# Designing a minibinder for a Nitrosotalea AsnC-type protein

An exposed β-sheet poses a double chemical problem: its edge offers backbone groups that need hydrogen-bond partners, while its face carries greasy side chains that must be covered without crowding. Here the sheet belonged to an HTH asnC-type domain-containing protein from Nitrosotalea, possibly represented by just one domain.

Target sequence: MSDAFLTVVDKIDRRIIELLMENARIPARQIAIKLRNEGHDIQDRAVAYRIERLEKKQIIKGYETILRQSLVEDFEALYLRFKASKSSDIITDKICNFVKDLPNCLLTATVSGNWNLLILTAKDEHGKKCERQIIEKFCDHIEDYRICNLKFESINTLNMQSVMI

Starting binder: MKLRFYNLTPKQLKALFIFLKIAEGMGMSLEEFKDVERQMMEEAEKFRGPYGKEVDQLEKEADAIEEKLQ

Co-folded model of the target and the binder:
Amino acid sequence: MSDAFLTVVDKIDRRIIELLMENARIPARQIAIKLRNEGHDIQDRAVAYRIERLEKKQIIKGYETILRQSLVEDFEALYLRFKASKSSDIITDKICNFVKDLPNCLLTATVSGNWNLLILTAKDEHGKKCERQIIEKFCDHIEDYRICNLKFESINTLNMQSVMI
Amino acid sequence: MKLRFYNLTPKQLKALFIFLKIAEGMGMSLEEFKDVERQMMEEAEKFRGPYGKEVDQLEKEADAIEEKLQ
């Protein structure tokens, strides 16, 4: 932790935060034991009070669950740009009718700007992706595409690990 | 923006959280986001039985984005 952090919290609070960052479920009693072993004269209730104060002051804004990688679902965003055409709605409908029967297509969204259609996909139970199948089927209508890999690691936090294309 | 949803599974609910973050990054207007939020929440409501807490969380995150756009 930086020295700027010590302008907001004292050394005991800093140590409490460090222990909570290692194990957010550590009981206040165990924190107090560790602090006494480090030479601080502090009781269990004083630790609990300090944690509550840090939360009320928004110094501790919350806690996160970090899942092992095998429990993190892999999603991909496929962005399509169509060749210049007044029939973009027709091409969109054809693509959407094709993908509705694919087991791994989760949603589509019409978009504006540099792209026409976003398709959010996942791998099937064998790890097979469907984006190549979509691109090959509709290649005559597609000017460009981009694939972004997306990982969902928590409900409250999205870790976007994009594959640079 | 028109959303279409496929394959009613728990993966689709998680995909809505991912899409919400994508939509936040698109820089759409408040009016556009309200329409996207409406479409999302209509679909998400189908999951409320076993996934009511997750649906409530999705709504809270969508409301937070809407508030930022005001």
């Amino acid at each position: 932790m930086s020295d700027a952090f010590l302008t907001v919290v004292d050394k005991i609070d800093r140590r409490i935060i460090e222990l909570l960052m290692e194990n957010a479920r550590i009981p206040a009693r165990q924190i107090a034991i560790k602090l006494r072993n480090e030479g601080h004269d502090i009781q269990d209730r004083a630790v609990a009070y300090r944690i509550e104060r840090l939360e009320k002051k928004q110094i501790i804004k919350g806690y996160e669950t970090i899942l092992r990688q095998s429990l993190v679902e892999d999603f991909e965003a496929l962005y399509l740009r169509f060749k210049a055409s007044k029939s973009s709605d027709i091409i969109t409908d054809k693509i959407c009718n094709f993908v509705k029967d694919l087991p791994n297509c989760l949603l589509t969204a019409t978009v504006s700007g540099n792209w026409n259609l976003l398709i959010l996909t996942a791998k099937d139970e064998h790890g097979k992706k469907c984006e190549r199948q979509i691109i090959e089927k509709f290649c005559d209508h597609i000017e460009d595409y981009r694939i972004c890999n997306l990982k969902f690691e928590s409900i409250n936090t999205l870790n976007m690990q994009s594959v640079m294309i | 923006m028109k959303l279409r949803f496929y394959n009613l599974t728990p993966k689709q609910l998680k995909a809505l959280f991912i899409f919400l973050k994508i939509a936040e990054g698109m820089g759409m207007s408040l009016e556009e986001f309200k329409d996207v939020e409406r479409q999302m929440m209509e679909e998400a409501e189908k999951f409320r039985g076993p996934y009511g807490k997750e649906v409530d969380q999705l709504e809270k995150e969508a409301d937070a984005i809407e508030e930022k756009l005001q």

The structures and binding effects below were all computed, so they are presumably sensible guesses, but none was measured.

The 70-residue binder began with a short strand paired to the target's T108 and T110, continued through a loop beside target L106, and laid its first helix across the sheet. Each trial made replacements in the incumbent, the best design up to then, and was compared with it.

## Trial 1: L3R and Q57E

Binder L3, in the strand, rested against target A109, while Q57, in the third helix, grazed target I155 and N156. The variant came out far behind in the prediction and could not be placed reliably. Arginine's charge may have suited the nonpolar contact poorly, though Q57E could also have contributed.

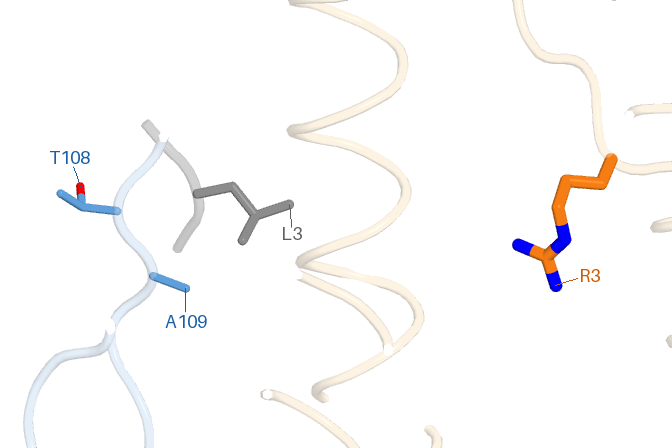
L3R on the earlier pose near target T108 and A109, with the old side chain gray, the new one orange and target residues blue. These views use one predicted model apiece and draw its polar contacts as dashes; some don't hold up in repeat predictions, and the text doesn't count them.

## Trial 2: F5L, F17S and F19Q

Binder F5 touched target L107 from the strand. In the first helix, F17 met target F152 and I155, and F19 covered target L107, A109 and L118. Computed binding went down sharply, leaving no trustworthy arrangement. Losing these aromatic rings together probably removed too much hydrophobic surface.

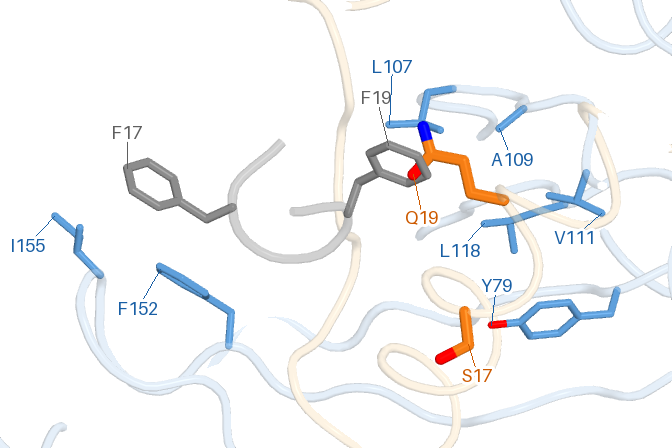
F19Q and F17S on the earlier pose, with target L107, A109, L118 and F152.

## Trial 3: I18V, P50S and Q57H

Binder I18, in the first helix, contacted target F75, L120, F152 and L158. P50, in the second helix, had no stable contact, and Q57 brushed target I155 and N156. The predicted effect was positive, and this became the incumbent.

V18 sat against target F75, L150 and F152, while binder F17 gained target L158. S50 stayed clear and H57 only skimmed L158. The smaller valine may have let the helix settle better, but its contribution was not isolated.

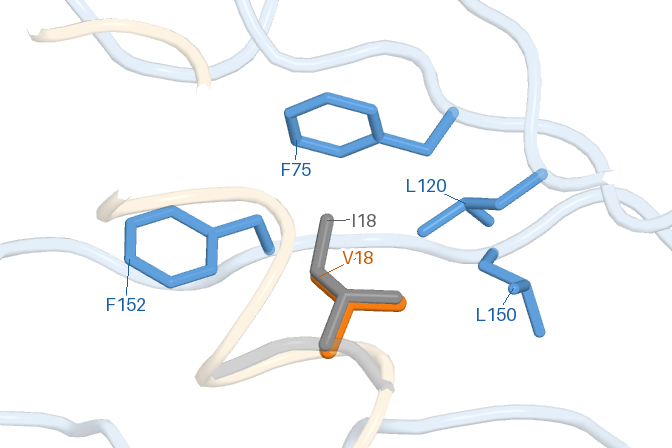
I18V among target F75, L120, L150 and F152, with the old binder laid onto the new pose.

## Trial 4: N7Q and Q12E

Binder N7, in the loop, hydrogen-bonded to the backbone of target C105, and Q12, in the first helix, lightly touched target L106. The variant was expected to be a much weaker binder.

Q7 bonded instead to the backbone of target P103 and leaned on L106, while E12 made no lasting contact. Glutamate cannot donate a hydrogen bond as glutamine can, which may have mattered near L106, but these modest contact changes hardly explained so large a drop.

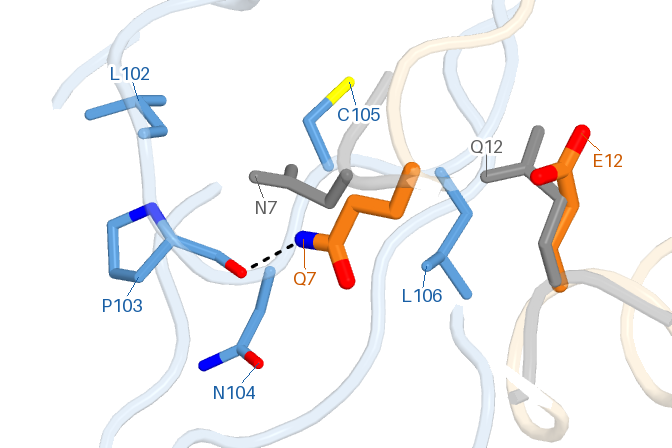
N7Q and Q12E beside target residues L102 through L106.

## Trial 5: L3D, Y6F and E24Q

Binder L3 touched target A109, and E24, in the first helix, had no steady partner. Y6, in the loop, nestled among target V99, K100 and C105 through T108, pairing backbones with L106 and hydrogen-bonding to T108. These replacements were expected to hurt badly, and the binder's position became uncertain. Removing tyrosine's hydroxyl and putting a carboxylate against alanine were both plausible causes.

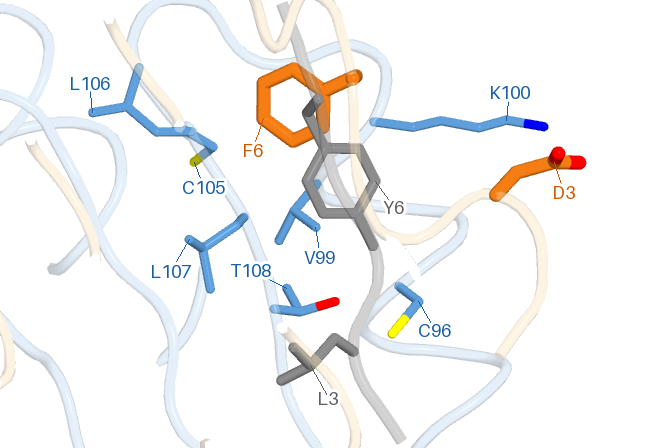
Y6F and L3D with target V99, K100, L106, L107 and T108.

## Trial 6: Y6S and A15G

Binder Y6 filled the niche between target V99, K100 and T108, while A15, in the first helix, met target F75 and L106. Computed binding fell steeply.

S6 kept the backbone pairing with target L106, touched K100 and bonded to the C105 backbone, but lost the other contacts. G15 scarcely reached the sheet, although binder K21 gained target F152. Both smaller residues probably left gaps, and glycine may also have loosened the helix.

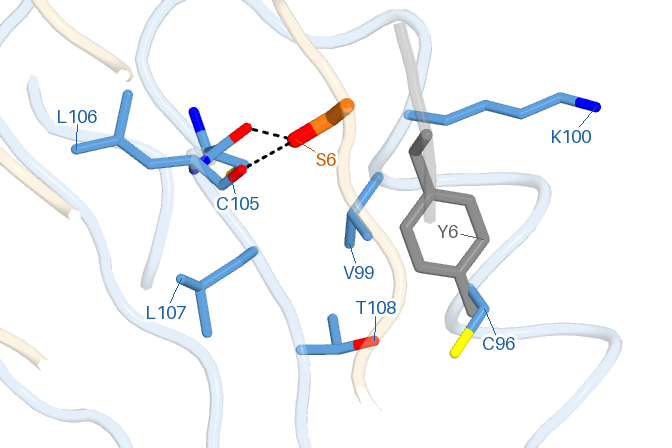
Y6S with target V99, K100, C105, L106 and T108.

## Trial 7: R4Q, N7E and V18F

Binder R4, in the strand, formed a salt bridge with target D93, touched C96 and paired backbones with T108. N7 bonded to the target's C105 backbone, and V18 met target F75, L150 and F152. The predicted effect was strongly negative.

Q4 lost the salt bridge, and E7 touched target L106 without the hydrogen bond. F18 kept valine's partners, but the binder shifted, separating its K14 from target E73 and its F17 from target L158. Lost polar bonds and the ring's bulk may each have contributed.

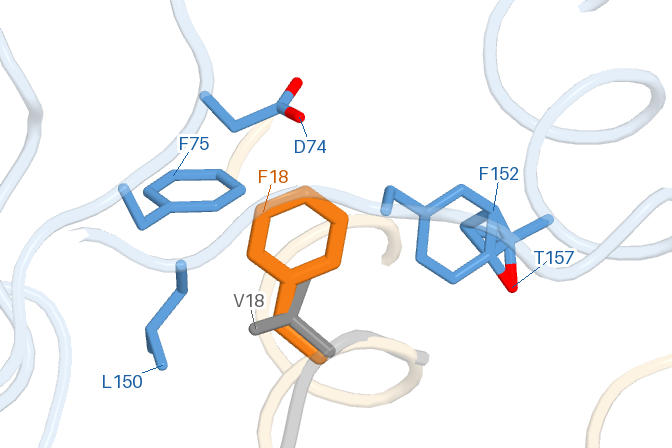
V18F near target F75, L150 and F152, with the old binder laid onto the new pose.

## Trial 8: A15Q and F19Y

Binder A15 faced target F75 and L106, and F19 lay over target L107, A109 and L118. In the prediction this pair finished far behind, with no dependable binding geometry. Both replacements added size and polarity against a greasy surface, where the new groups probably lacked room or hydrogen-bond partners.

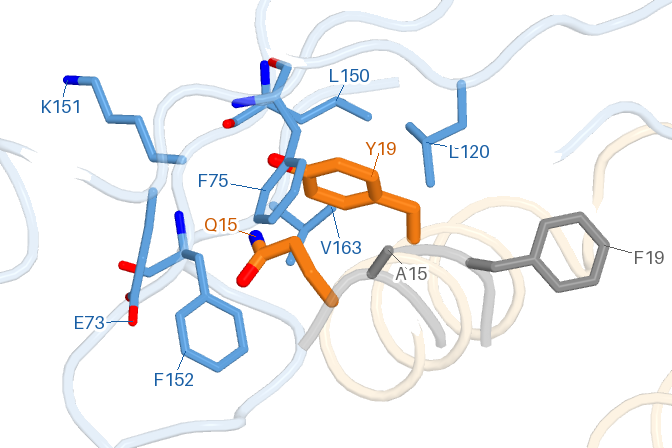
F19Y and A15Q on the earlier pose, with target F75, L120, L150 and F152.

## Trial 9: N7Q and K11L

Binder N7 bonded to the backbone of target C105, while K11, early in the first helix, only grazed target A122 and K123. Computed binding went up, and both replacements entered the incumbent.

Q7 hydrogen-bonded to the backbones of target L102, P103 and C105 and touched L106. L11 settled against target E73, F75 and L106, plausibly extending the hydrophobic contact. Since N7Q had also appeared in the unfavorable trial 4, its value seemed to depend on the accompanying residues.

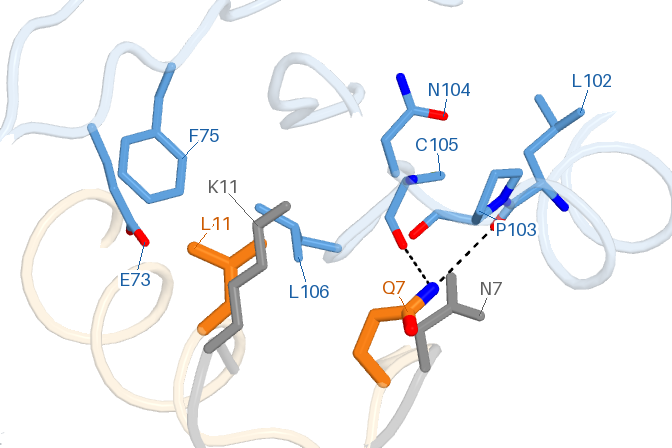
N7Q and K11L with target E73, F75 and L102 through L106.

## Trial 10: L3F, L11A and E61D

Binder L3 touched target A109, L11 covered target E73, F75 and L106, and E61, in the third helix, brushed target T157. A much weaker binder was expected, and no clear placement emerged. Alanine probably covered too little of the sheet, while phenylalanine may have crowded the strand.

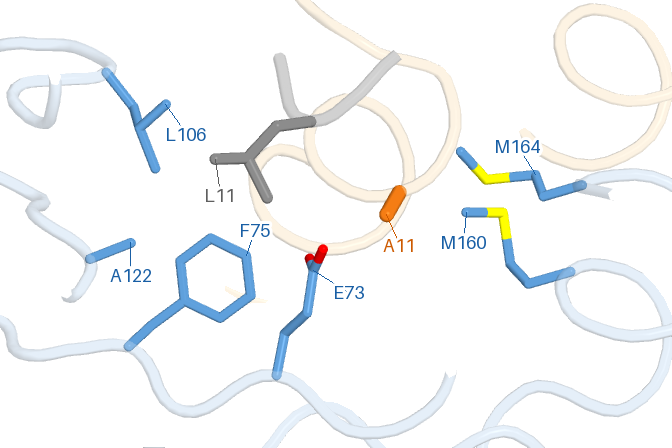
L11A on the earlier pose, near target E73, F75 and L106.

## Trial 11: L11K and H57Q

Binder L11 lay against target E73, F75 and L106, whereas H57 now had no consistent contact. Restoring the starting residues had a large negative predicted effect.

K11 retained target L106 and bonded to the K123 backbone, but left E73 and F75. Q57 made no steady contact. This pointed to leucine's nonpolar coverage as worth more than the new hydrogen bond, though an indirect effect of H57Q remained possible.

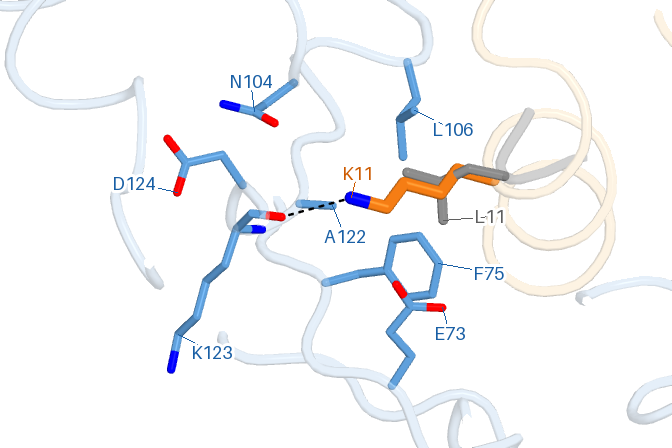
L11K with target E73, F75, L106 and K123.

## Trial 12: K2F and F19S

Binder K2, in the strand, hydrogen-bonded through its backbone to target T110, and F19 covered target L107, A109 and L118. The variant fell far behind in the prediction, without a credible docked structure. Phenylalanine could in principle keep those backbone bonds, so losing the ring at position 19 seemed the likelier cause.

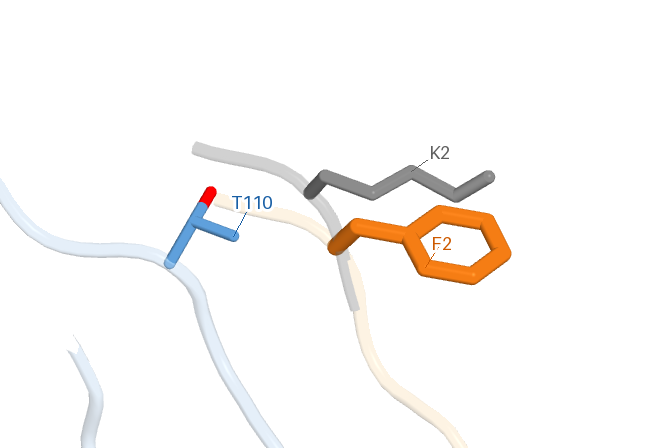
K2F on the earlier pose, beside target T110.

## Trial 13: K14F and V18E

In the first helix, binder K14 bonded to the backbone of target S70 and lay along F75 and F152. V18 sat among target F75, L120, L150 and F152. Computed binding dropped greatly, and the complex was poorly defined. Burying glutamate in that hydrophobic cluster was probably costly, and phenylalanine could not supply lysine's side-chain hydrogen bond.

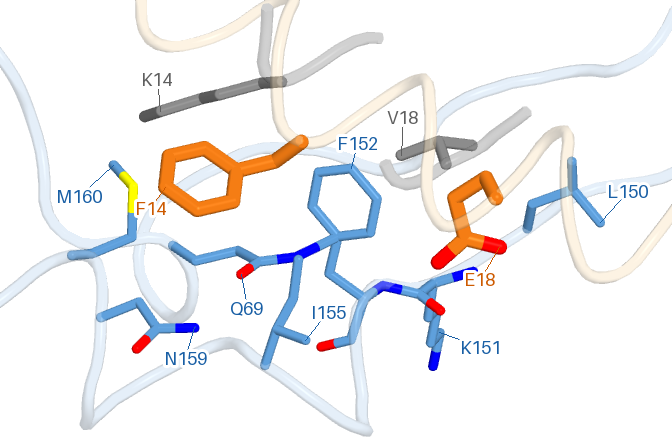
K14F and V18E near target Q69, L150, F152 and I155.

## Trial 14: F17E, K53Q and H57E

Binder F17 touched target F152, while K53 and H57, in the third helix, had no stable target partners. The replacements were expected to hurt considerably.

None of the new residues held a contact. Binder Q7 also lost its bond to target C105, and V18 lost target L150. Removing the aromatic contact may have unseated the helix, although the added negative charge could also have mattered.

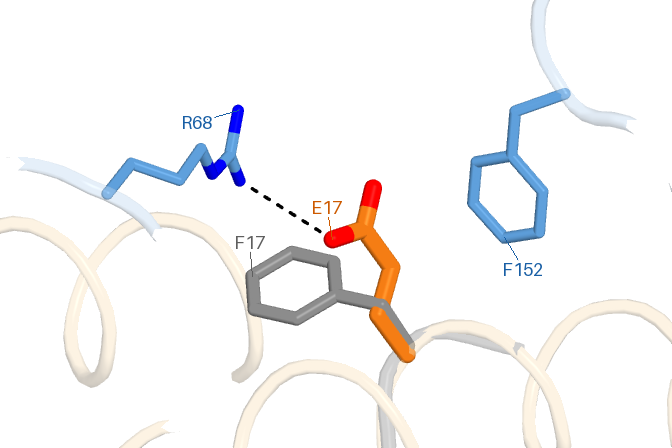
F17E near target R68 and F152, with the old binder laid onto the new pose.

## Trial 15: R4Y, P10L and F17I

Binder R4 bridged to target D93, touched C96 and paired with T108. P10, in the first helix, had no steady contact, and F17 met target F152. The predicted effect was large and negative.

Y4 kept the pairing and touched target T92, C96 and T108, but lost the salt bridge. I17 still met F152, and L10 stayed clear. Binder A15 and L16 gained target F75 and L107, respectively, yet Y6 lost its pairing with target L106 and Q7 its bonds to target P103 and C105. The extra nonpolar contact apparently could not offset the disrupted polar bonds.

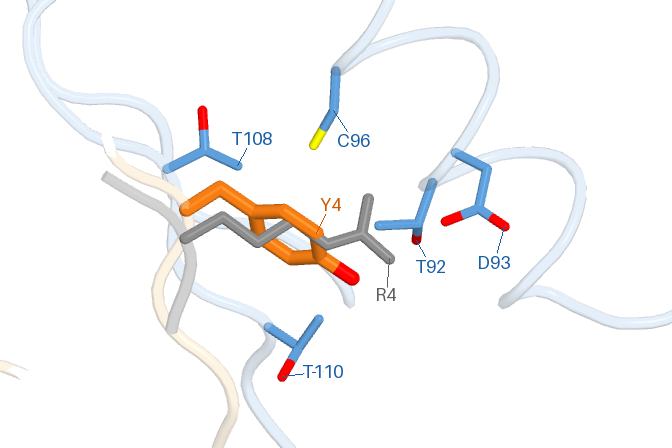
R4Y with target T92, D93, C96 and T108.

## Trial 16: F5M, I22L and M26K

Binder F5 touched target L107. Along the first helix, I22 met target L118 and L150, and M26 skimmed target V111 and L118. The variant was expected to bind far more weakly, and its placement was unreliable. Altered hydrophobic shapes, or lysine's charge beside nonpolar residues, could have been responsible.

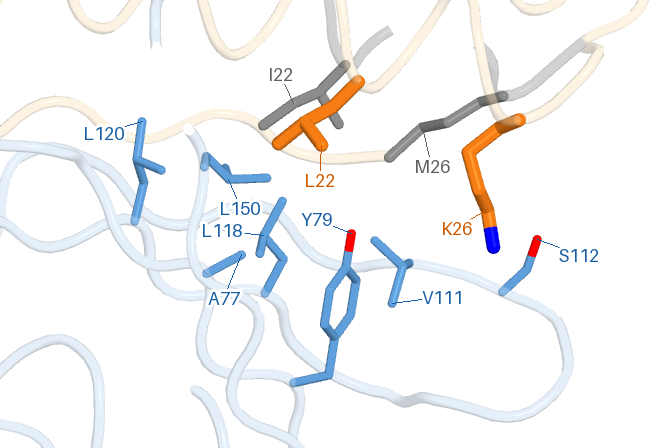
I22L and M26K near target V111, L118 and L150.

## Trial 17: R4L and L11K

Binder R4 held the salt bridge to target D93, and L11 covered target E73, F75 and L106. Computed binding went far down, with no convincing position for the binder. The pair presumably sacrificed both an ionic anchor and hydrophobic coverage, though their shares could not be separated.

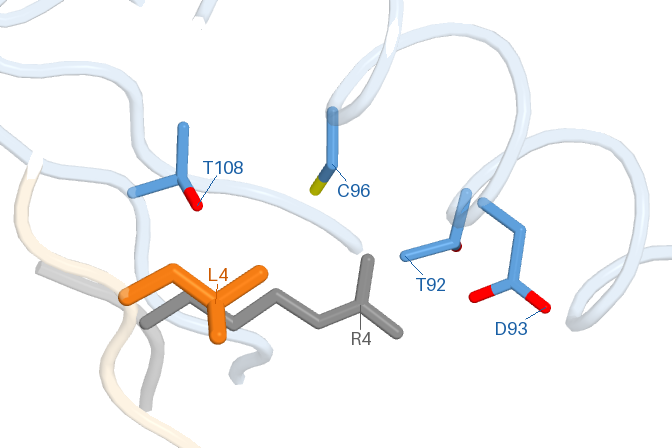
R4L with target T92, D93, C96 and T108.

## The final design

The best design came from trial 9 and carried N7Q, K11L, I18V, P50S and Q57H. It came out far ahead of the start in the prediction, with a confidently modelled interface.

Final binder: MKLRFYQLTPLQLKALFVFLKIAEGMGMSLEEFKDVERQMMEEAEKFRGSYGKEVDHLEKEADAIEEKLQ

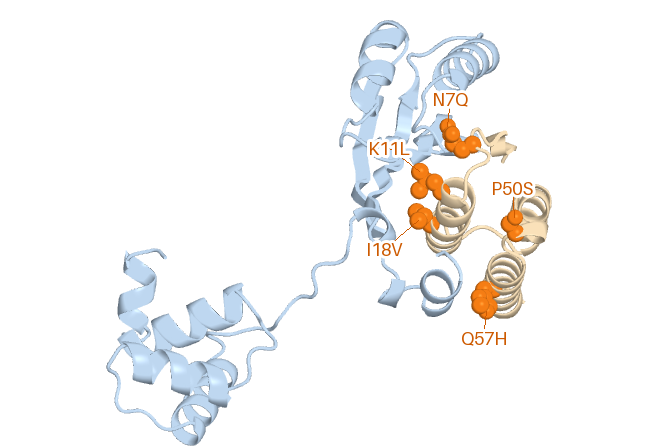
The whole final complex, with the target pale blue, the binder pale orange and side chains that differ from the start as orange spheres.

## What this target wants from a binder

The predictions favored a binder strand paired with target T108 and T110, with leucine at position 3, arginine at 4 reaching target D93, and phenylalanine at 5. In the loop, they favored tyrosine at 6 for its ring and hydrogen bonding, and an amide at 7 facing the target backbone around C105, with glutamine preferred in combination with L11.

On the binder's first helix, the favored surface was mostly nonpolar and closely fitted: L11 and the small A15 by target L106, F17 against target F152, compact V18 by target F75 and L150, and F19 and I22 over target L118. Binder Q12 and K14 added hydrogen bonds to the target backbone.

The predictions argued against charged or polar groups at binder positions 3, 11 and 17 through 19, extra bulk at 15 or 18, and giving up the salt bridge or the loop's hydrogen bonds. Because every trial combined replacements, these preferences remain inferences about individual positions.